# Fitting a nanobody to a bacterial MmcQ/YjbR protein

A lone histidine, able to stack against rings and to give or accept a hydrogen bond, sits among the acidic and hydrophobic residues of a mostly helical site on the target, an MmcQ/YjbR family DNA-binding protein from Rhizobiaceae.

Target sequence: MRTEDLEKRALGLPGAVESAHFGKRDFRVGNRIFMSLPEAGRAVVKFTPDQQKLFLETEPGVCAAVPGGWGLKGWTSVYFADADEDIIGHVMDTAWRNVAPKTLIKTTAGD

The binder was a 112-residue nanobody, which began without a reliably modelled position on the target.

Starting sequence: EVQLVESGGGLVQAGGSLRLSCVASGITLRRYFKAWYRQPPGNERDWVATIYRDRTIYADSVKGRFTVSRDNAKNTLYLQMNSLEPEDTATYYCWDLYDNIWGQGTLVTVSS

All structures and shifts in binding described here were predicted by computation, and none was observed in an experiment. Each trial was compared with the parent sequence, the best design up to that point. Numbering runs sequentially along each chain and follows no antibody scheme.

## Trial 1: R to W at position 30, Y to E at position 52

Computed binding went down. The changes put a bulky ring in place of a charge in CDR1 and an acid in place of a ring in CDR2. Neither design had a dependable pose, so contacts could not explain the decline, and the parent sequence stayed.

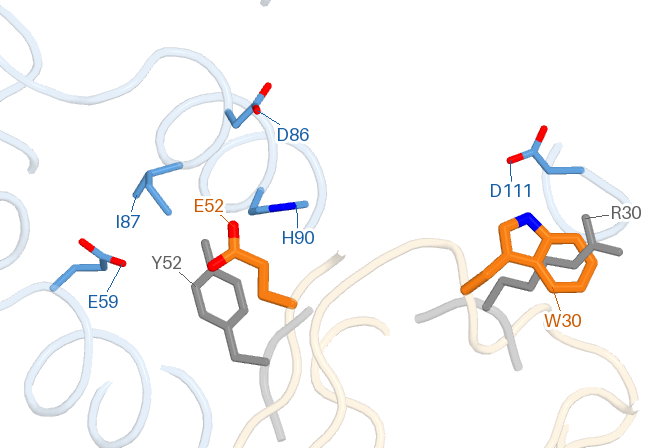
The changes at binder positions 30 and 52 near target E59, D86, H90 and D111, with old side chains gray, new ones orange and target residues blue. In every panel, a dashed line is a polar contact in that particular model; the description keeps to bonds found in a majority of the models.

## Trial 2: Y to A at position 52, W to R at position 95

This pair was inferior by the score and was dropped. It removed aromatic rings from CDR2 and CDR3, perhaps costing useful packing surface, but the binder's placement remained too uncertain to tell.

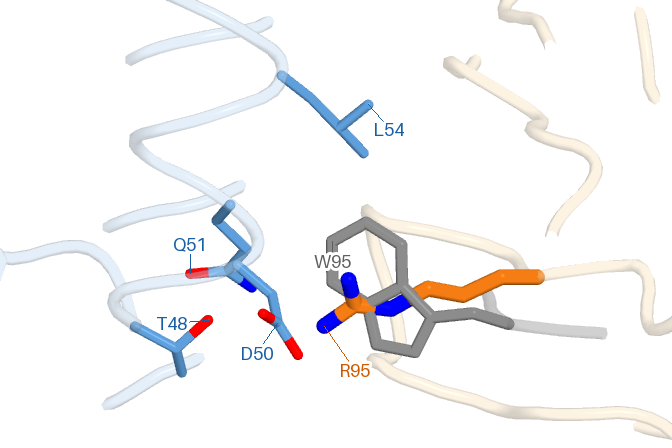
W to R at binder position 95, with target T48, D50, Q51 and L54.

## Trial 3: F to W at position 33, R to H at position 55, N to H at position 100

Predicted affinity was lower. CDR1 received a larger ring, CDR2 gave up a positive charge and CDR3 exchanged an amide for an imidazole. No settled pose emerged to show which mattered, and none was kept.

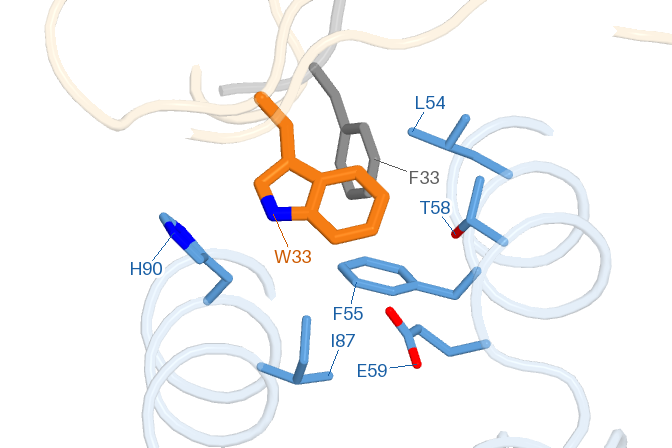
F to W at binder position 33, with target L54, F55, T58, E59 and H90.

## Trial 4: F to Y at position 33, Y to S at position 52, L to I at position 97

Computed binding was about level, so the parent sequence stayed, although an interface now took shape. The binder's Y33 lay against target L54, F55 and H90 and hydrogen-bonded to E59, something phenylalanine's side chain cannot do. In CDR3, I97 rested on target Q51, L54 and F55 and made a backbone hydrogen bond to Q51. The small S52 found no consistent partner.

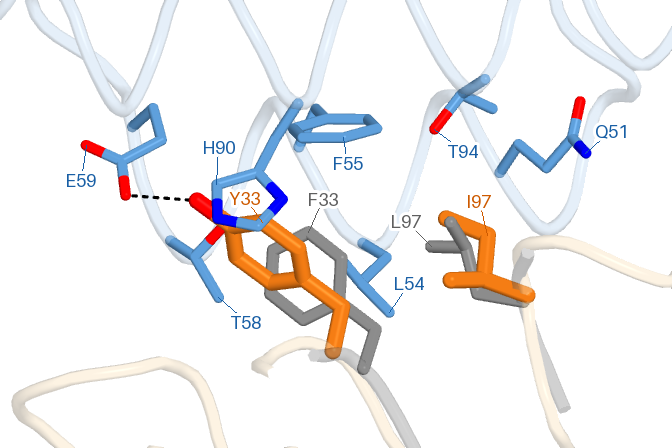
The changes at binder positions 33 and 97, with target Q51, L54, F55, E59 and H90.

## Trial 5: R to Y at position 31, L to D at position 97, D to E at position 99

Predicted affinity fell, and the changes were discarded. Losing a CDR1 arginine while adding a CDR3 acid made the binder more negative, plausibly a poor match for an acid-rich site. No trustworthy pose was available to check this.

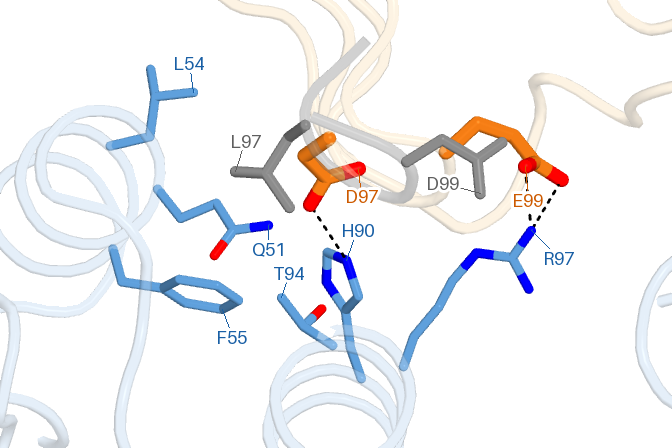
The changes at binder positions 97 and 99, with target Q51, L54, F55 and R97.

## Trial 6: R to E at position 30, F to Y at position 33

The score was essentially unchanged, and the parent sequence stood. With a charge reversal beside it in CDR1, the binder's Y33 produced no clear pose, so this tyrosine did not guarantee a defined interface.

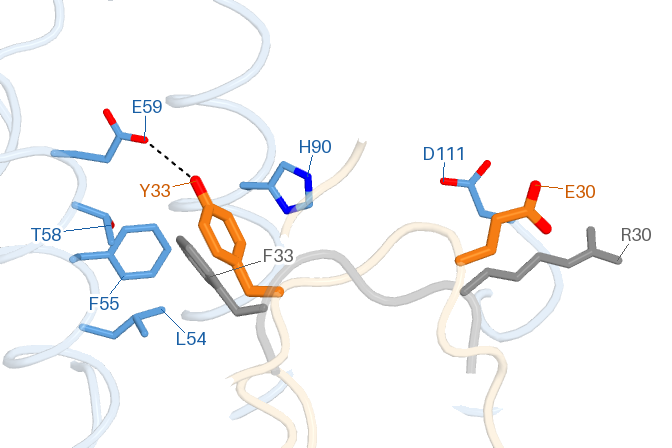
The changes at binder positions 30 and 33, with target F55, E59, H90 and D111.

## Trial 7: F to Y at position 33, Y to F at position 52, I to V at position 57

Computed binding went up sharply, and this design became the parent sequence. The previously unplaced binder now set Y33 against target L54, F55, T58, E59 and H90, with a hydrogen bond to E59. In CDR2, F52 leaned on target H90 and V57 on T58.

Tyrosine suited this spot by offering a ring to the nonpolar surface and a hydroxyl to the acid beside it. Since it had brought no gain in trials 4 and 6, the benefit probably depended on one or both CDR2 changes.

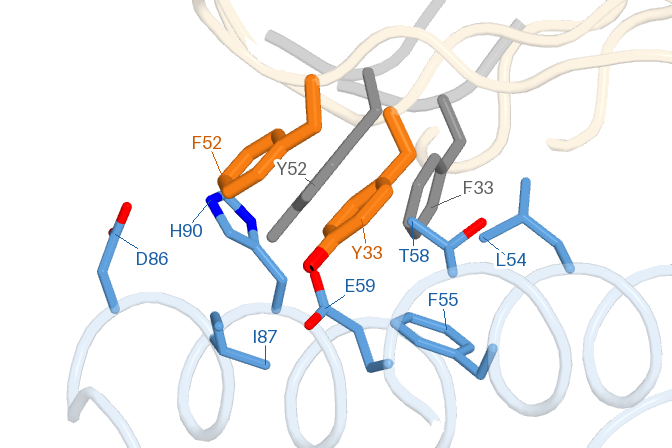
The changes at binder positions 33 and 52, with target L54, F55, T58, E59 and H90.

## Trial 8: L to P at position 97, Y to E at position 98

The result was superior by the score, and both CDR3 changes were carried forward. The binder's L97 had rested on target Q51, F55 and T94, whereas P97 lay on L54 and made a backbone hydrogen bond to Q51. The binder's Y98 had packed against target R97 and hydrogen-bonded to it and to the T108 backbone. Its replacement, E98, kept a backbone bond to that arginine and both touched and hydrogen-bonded to target H90.

The binder's R31 also gained a backbone bond to H90, while its R45 lost a salt bridge to target D50 and its Y33 left L54. A stiffer loop and new bonds to the histidine may have outweighed those losses.

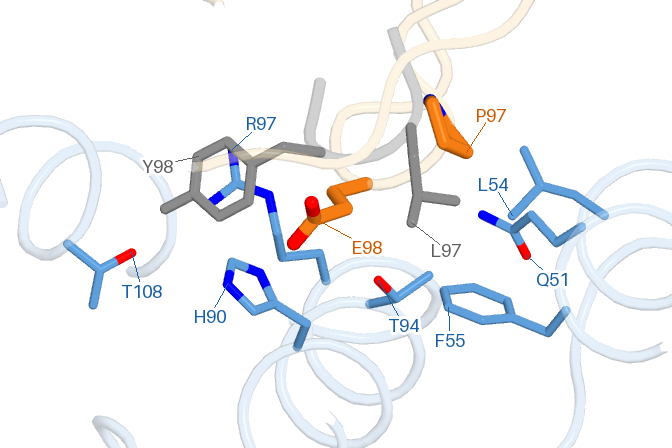
The changes at binder positions 97 and 98, with target Q51, L54, H90, R97 and T108.

## Trial 9: R to N at position 53, V to D at position 57

Predicted affinity was much lower, and both CDR2 changes were rejected. The binder's R53 had formed a salt bridge with target D86, which neutral N53 only grazed. Its V57 had sat against target T58, which D57 scarcely reached. The binder's F52 picked up target D86 and I87, but R31 lost its bond to H90 and framework Y37 let go of D50. Removing a charge pair and a nonpolar contact together apparently disturbed the wider interface.

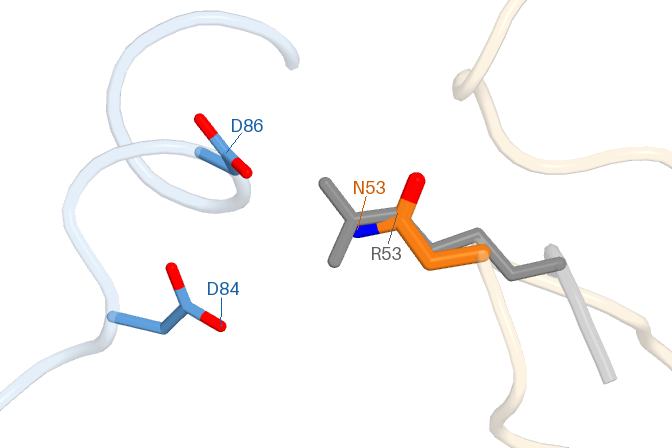
R to N at binder position 53, with target D84 and D86.

## Trial 10: Y to K at position 33, T to G at position 50, F to Y at position 52

Computed binding dropped steeply and the defined pose vanished, leaving the parent sequence in place. The binder's Y33 had covered target F55, T58, E59 and H90, its T50 had touched L54 and hydrogen-bonded to T58, and its F52 had met H90. Lysine could in principle pair with E59 but lacks a flat face, and glycine has no side chain to replace threonine's. Either could have contributed, as could the hydroxyl restored at position 52.

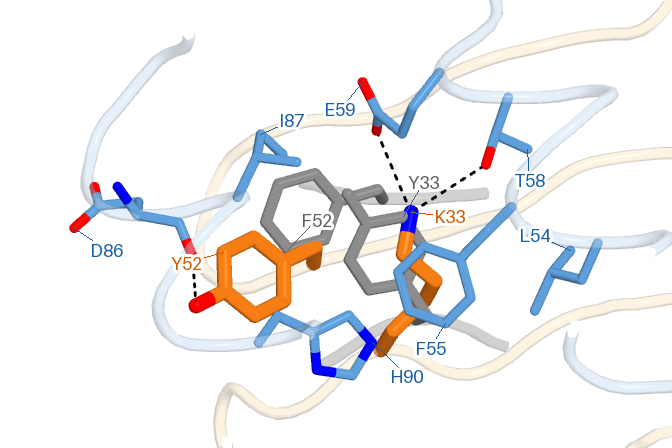
The changes at binder positions 33 and 52, with target F55, T58, E59 and H90.

## Trial 11: I to H at position 27, D to H at position 99

Predicted affinity was higher, and the pair entered the parent sequence. In CDR1, I27 had made no lasting contact and H27 only brushed target D111, but the binder's T28 and Y32 gained hydrogen bonds to that aspartate. In CDR3, D99's salt bridge with target R97 gave way to packing by H99, and the binder's E98 lost its packing on H90 and its backbone bond to the arginine. The gain may have come indirectly through CDR1, though neither change was tested alone.

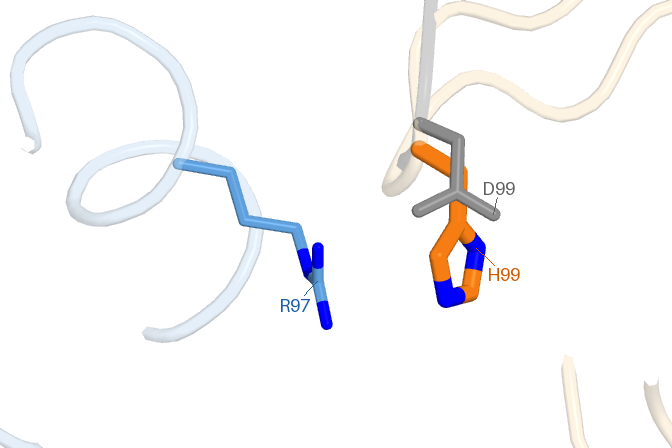
D to H at binder position 99, with target R97.

## Trial 12: E to H at position 98, H to Y at position 99

This CDR3 variant was inferior by the score and was set aside. The binder's E98 had hydrogen-bonded to target H90 and lain against T94 and the like-charged D93. H98 removed that repulsion and packed on target D93 and R97, but lost the bond to H90. The binder's Y99 stayed on the arginine and added a backbone bond, while its Y32 slipped off H90. Contact with the target's histidine seemed to be worth more than relief of the charge clash.

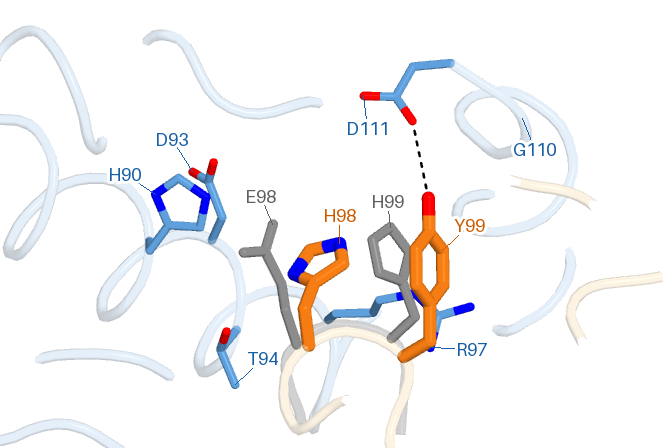
The changes at binder positions 98 and 99, with target H90, D93, T94 and R97.

## Trial 13: R to K at position 31, A to I at position 35

Computed binding went down by a wide margin, and neither CDR1 change survived. The binder's R31 had made a salt bridge to target D111 and a backbone bond to H90. K31 kept the charge yet hardly reached either. The binder's I35 pressed on target L54, which alanine had only skimmed, while its Y37, W47 and V57 lost contacts with target D50, K53 and T58, respectively. Lysine's shorter reach, crowding by isoleucine, or both may have been responsible.

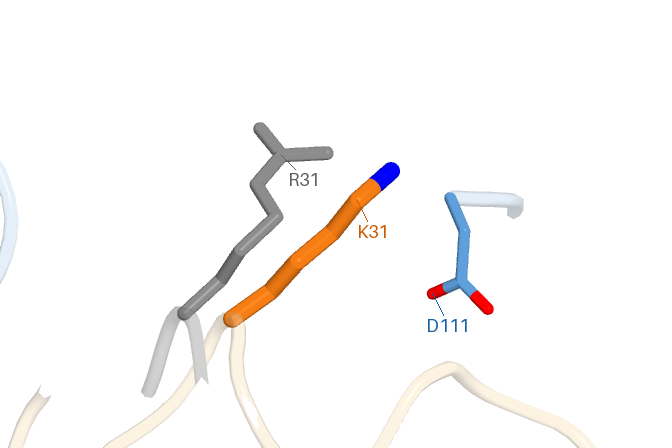
R to K at binder position 31, with target D111.

## Trial 14: G to L at position 26, H to F at position 99

Predicted affinity held roughly steady, and the parent sequence was retained. In CDR1, L26 remained as marginal as glycine had been, just brushing target G110. In CDR3, F99 lay on target R97 as histidine had, and also reached G110. The binder's T28 lost its bonds to target D111, so either those were dispensable or the extra packing offset them.

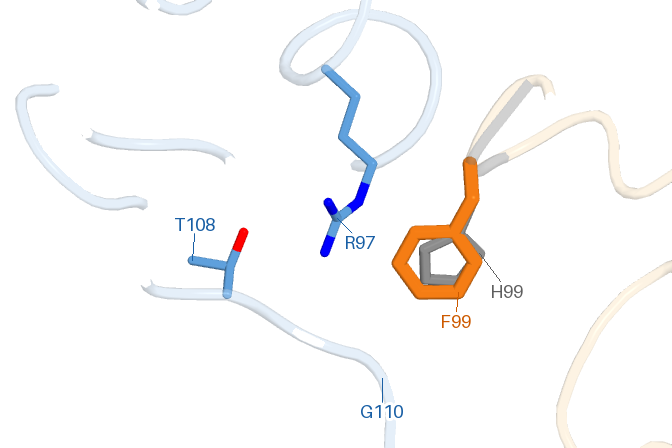
H to F at binder position 99, with target R97, T108 and G110.

## Trial 15: Y to F at position 33, F to G at position 52

The design was far inferior by the score and was not kept. The binder's F33 still met target F55 and H90 and reached I87, but lost T58 and the hydrogen bond to E59. G52 offered nothing in place of the ring that had rested on H90. The binder's R31, Y37 and W47 also lost contacts, suggesting that the hydroxyl, the second ring or both had helped seat the whole nanobody.

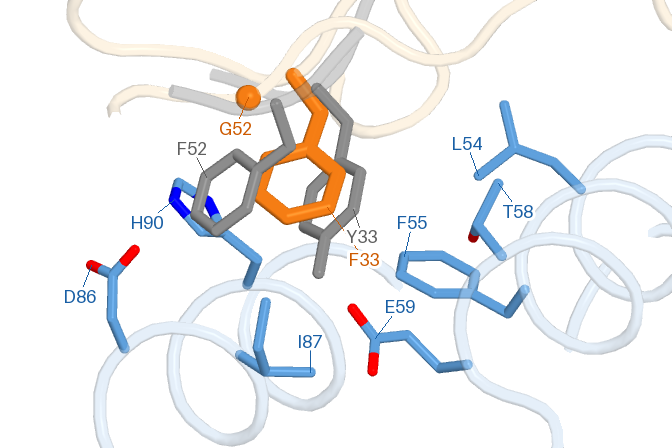
The changes at binder positions 33 and 52, with target F55, T58, E59, I87 and H90.

## Trial 16: Y to T at position 32, R to F at position 53

Computed binding fell heavily, and the parent sequence stayed. The binder's Y32 had packed on target H90 and hydrogen-bonded to D111, whereas the shorter T32 only grazed H90. Its R53 had formed salt bridges with target D84 and D86, which F53 traded for packing on I87 and H90. The binder's R31 took up D86, but T28 lost its bonds to D111 and Y37 its bond to D50. As in trial 9, a neutral residue at position 53 accompanied a large fall, though again with a second change.

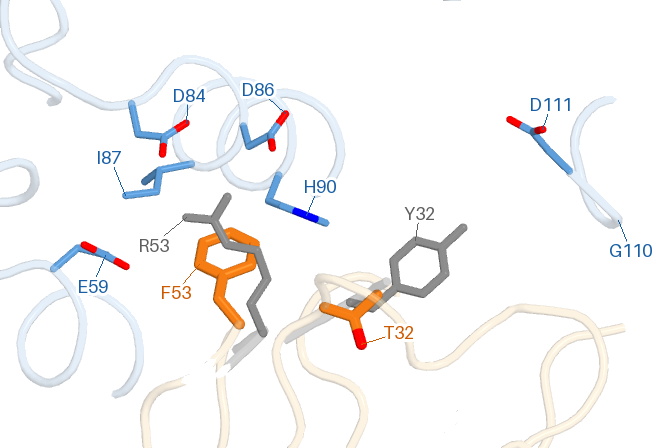
The changes at binder positions 32 and 53, with target D84, D86, I87, H90 and D111.

## The final design and what this target wants

The best design came from trial 11 and carried H27, Y33, F52, V57, P97, E98 and H99. Its predicted affinity was far higher than the starting design's, and its interface was modelled with confidence.

Final sequence: EVQLVESGGGLVQAGGSLRLSCVASGHTLRRYYKAWYRQPPGNERDWVATIFRDRTVYADSVKGRFTVSRDNAKNTLYLQMNSLEPEDTATYYCWDPEHNIWGQGTLVTVSS

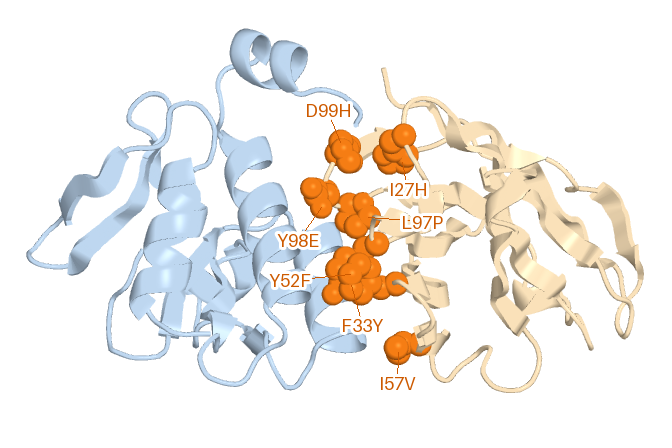
The whole final complex, with the target pale blue, the binder pale orange and side chains that differ from the start as orange spheres.

The predictions favored surrounding target H90 with rings at binder positions 32, 33 and 52 and hydrogen bonds from E98 and the R31 backbone. Position 33 did best as tyrosine, covering target F55 and bonding to E59. Around this core, binder arginines at 31, 53 and 55 paired with target D111, D84 and D86, and E59, respectively.

The target's helical stretch from D50 to T58 was met by the binder's compact T50, V57 and P97 and its aromatic Y37, W47, W95 and W102. Either histidine or phenylalanine at binder position 99 could lie against target R97.

The predictions argued against replacing the binder's interface arginines, stripping its central rings, putting an acid at position 57 or adding bulk at position 35. Because every trial combined changes, these preferences are better supported together than one by one.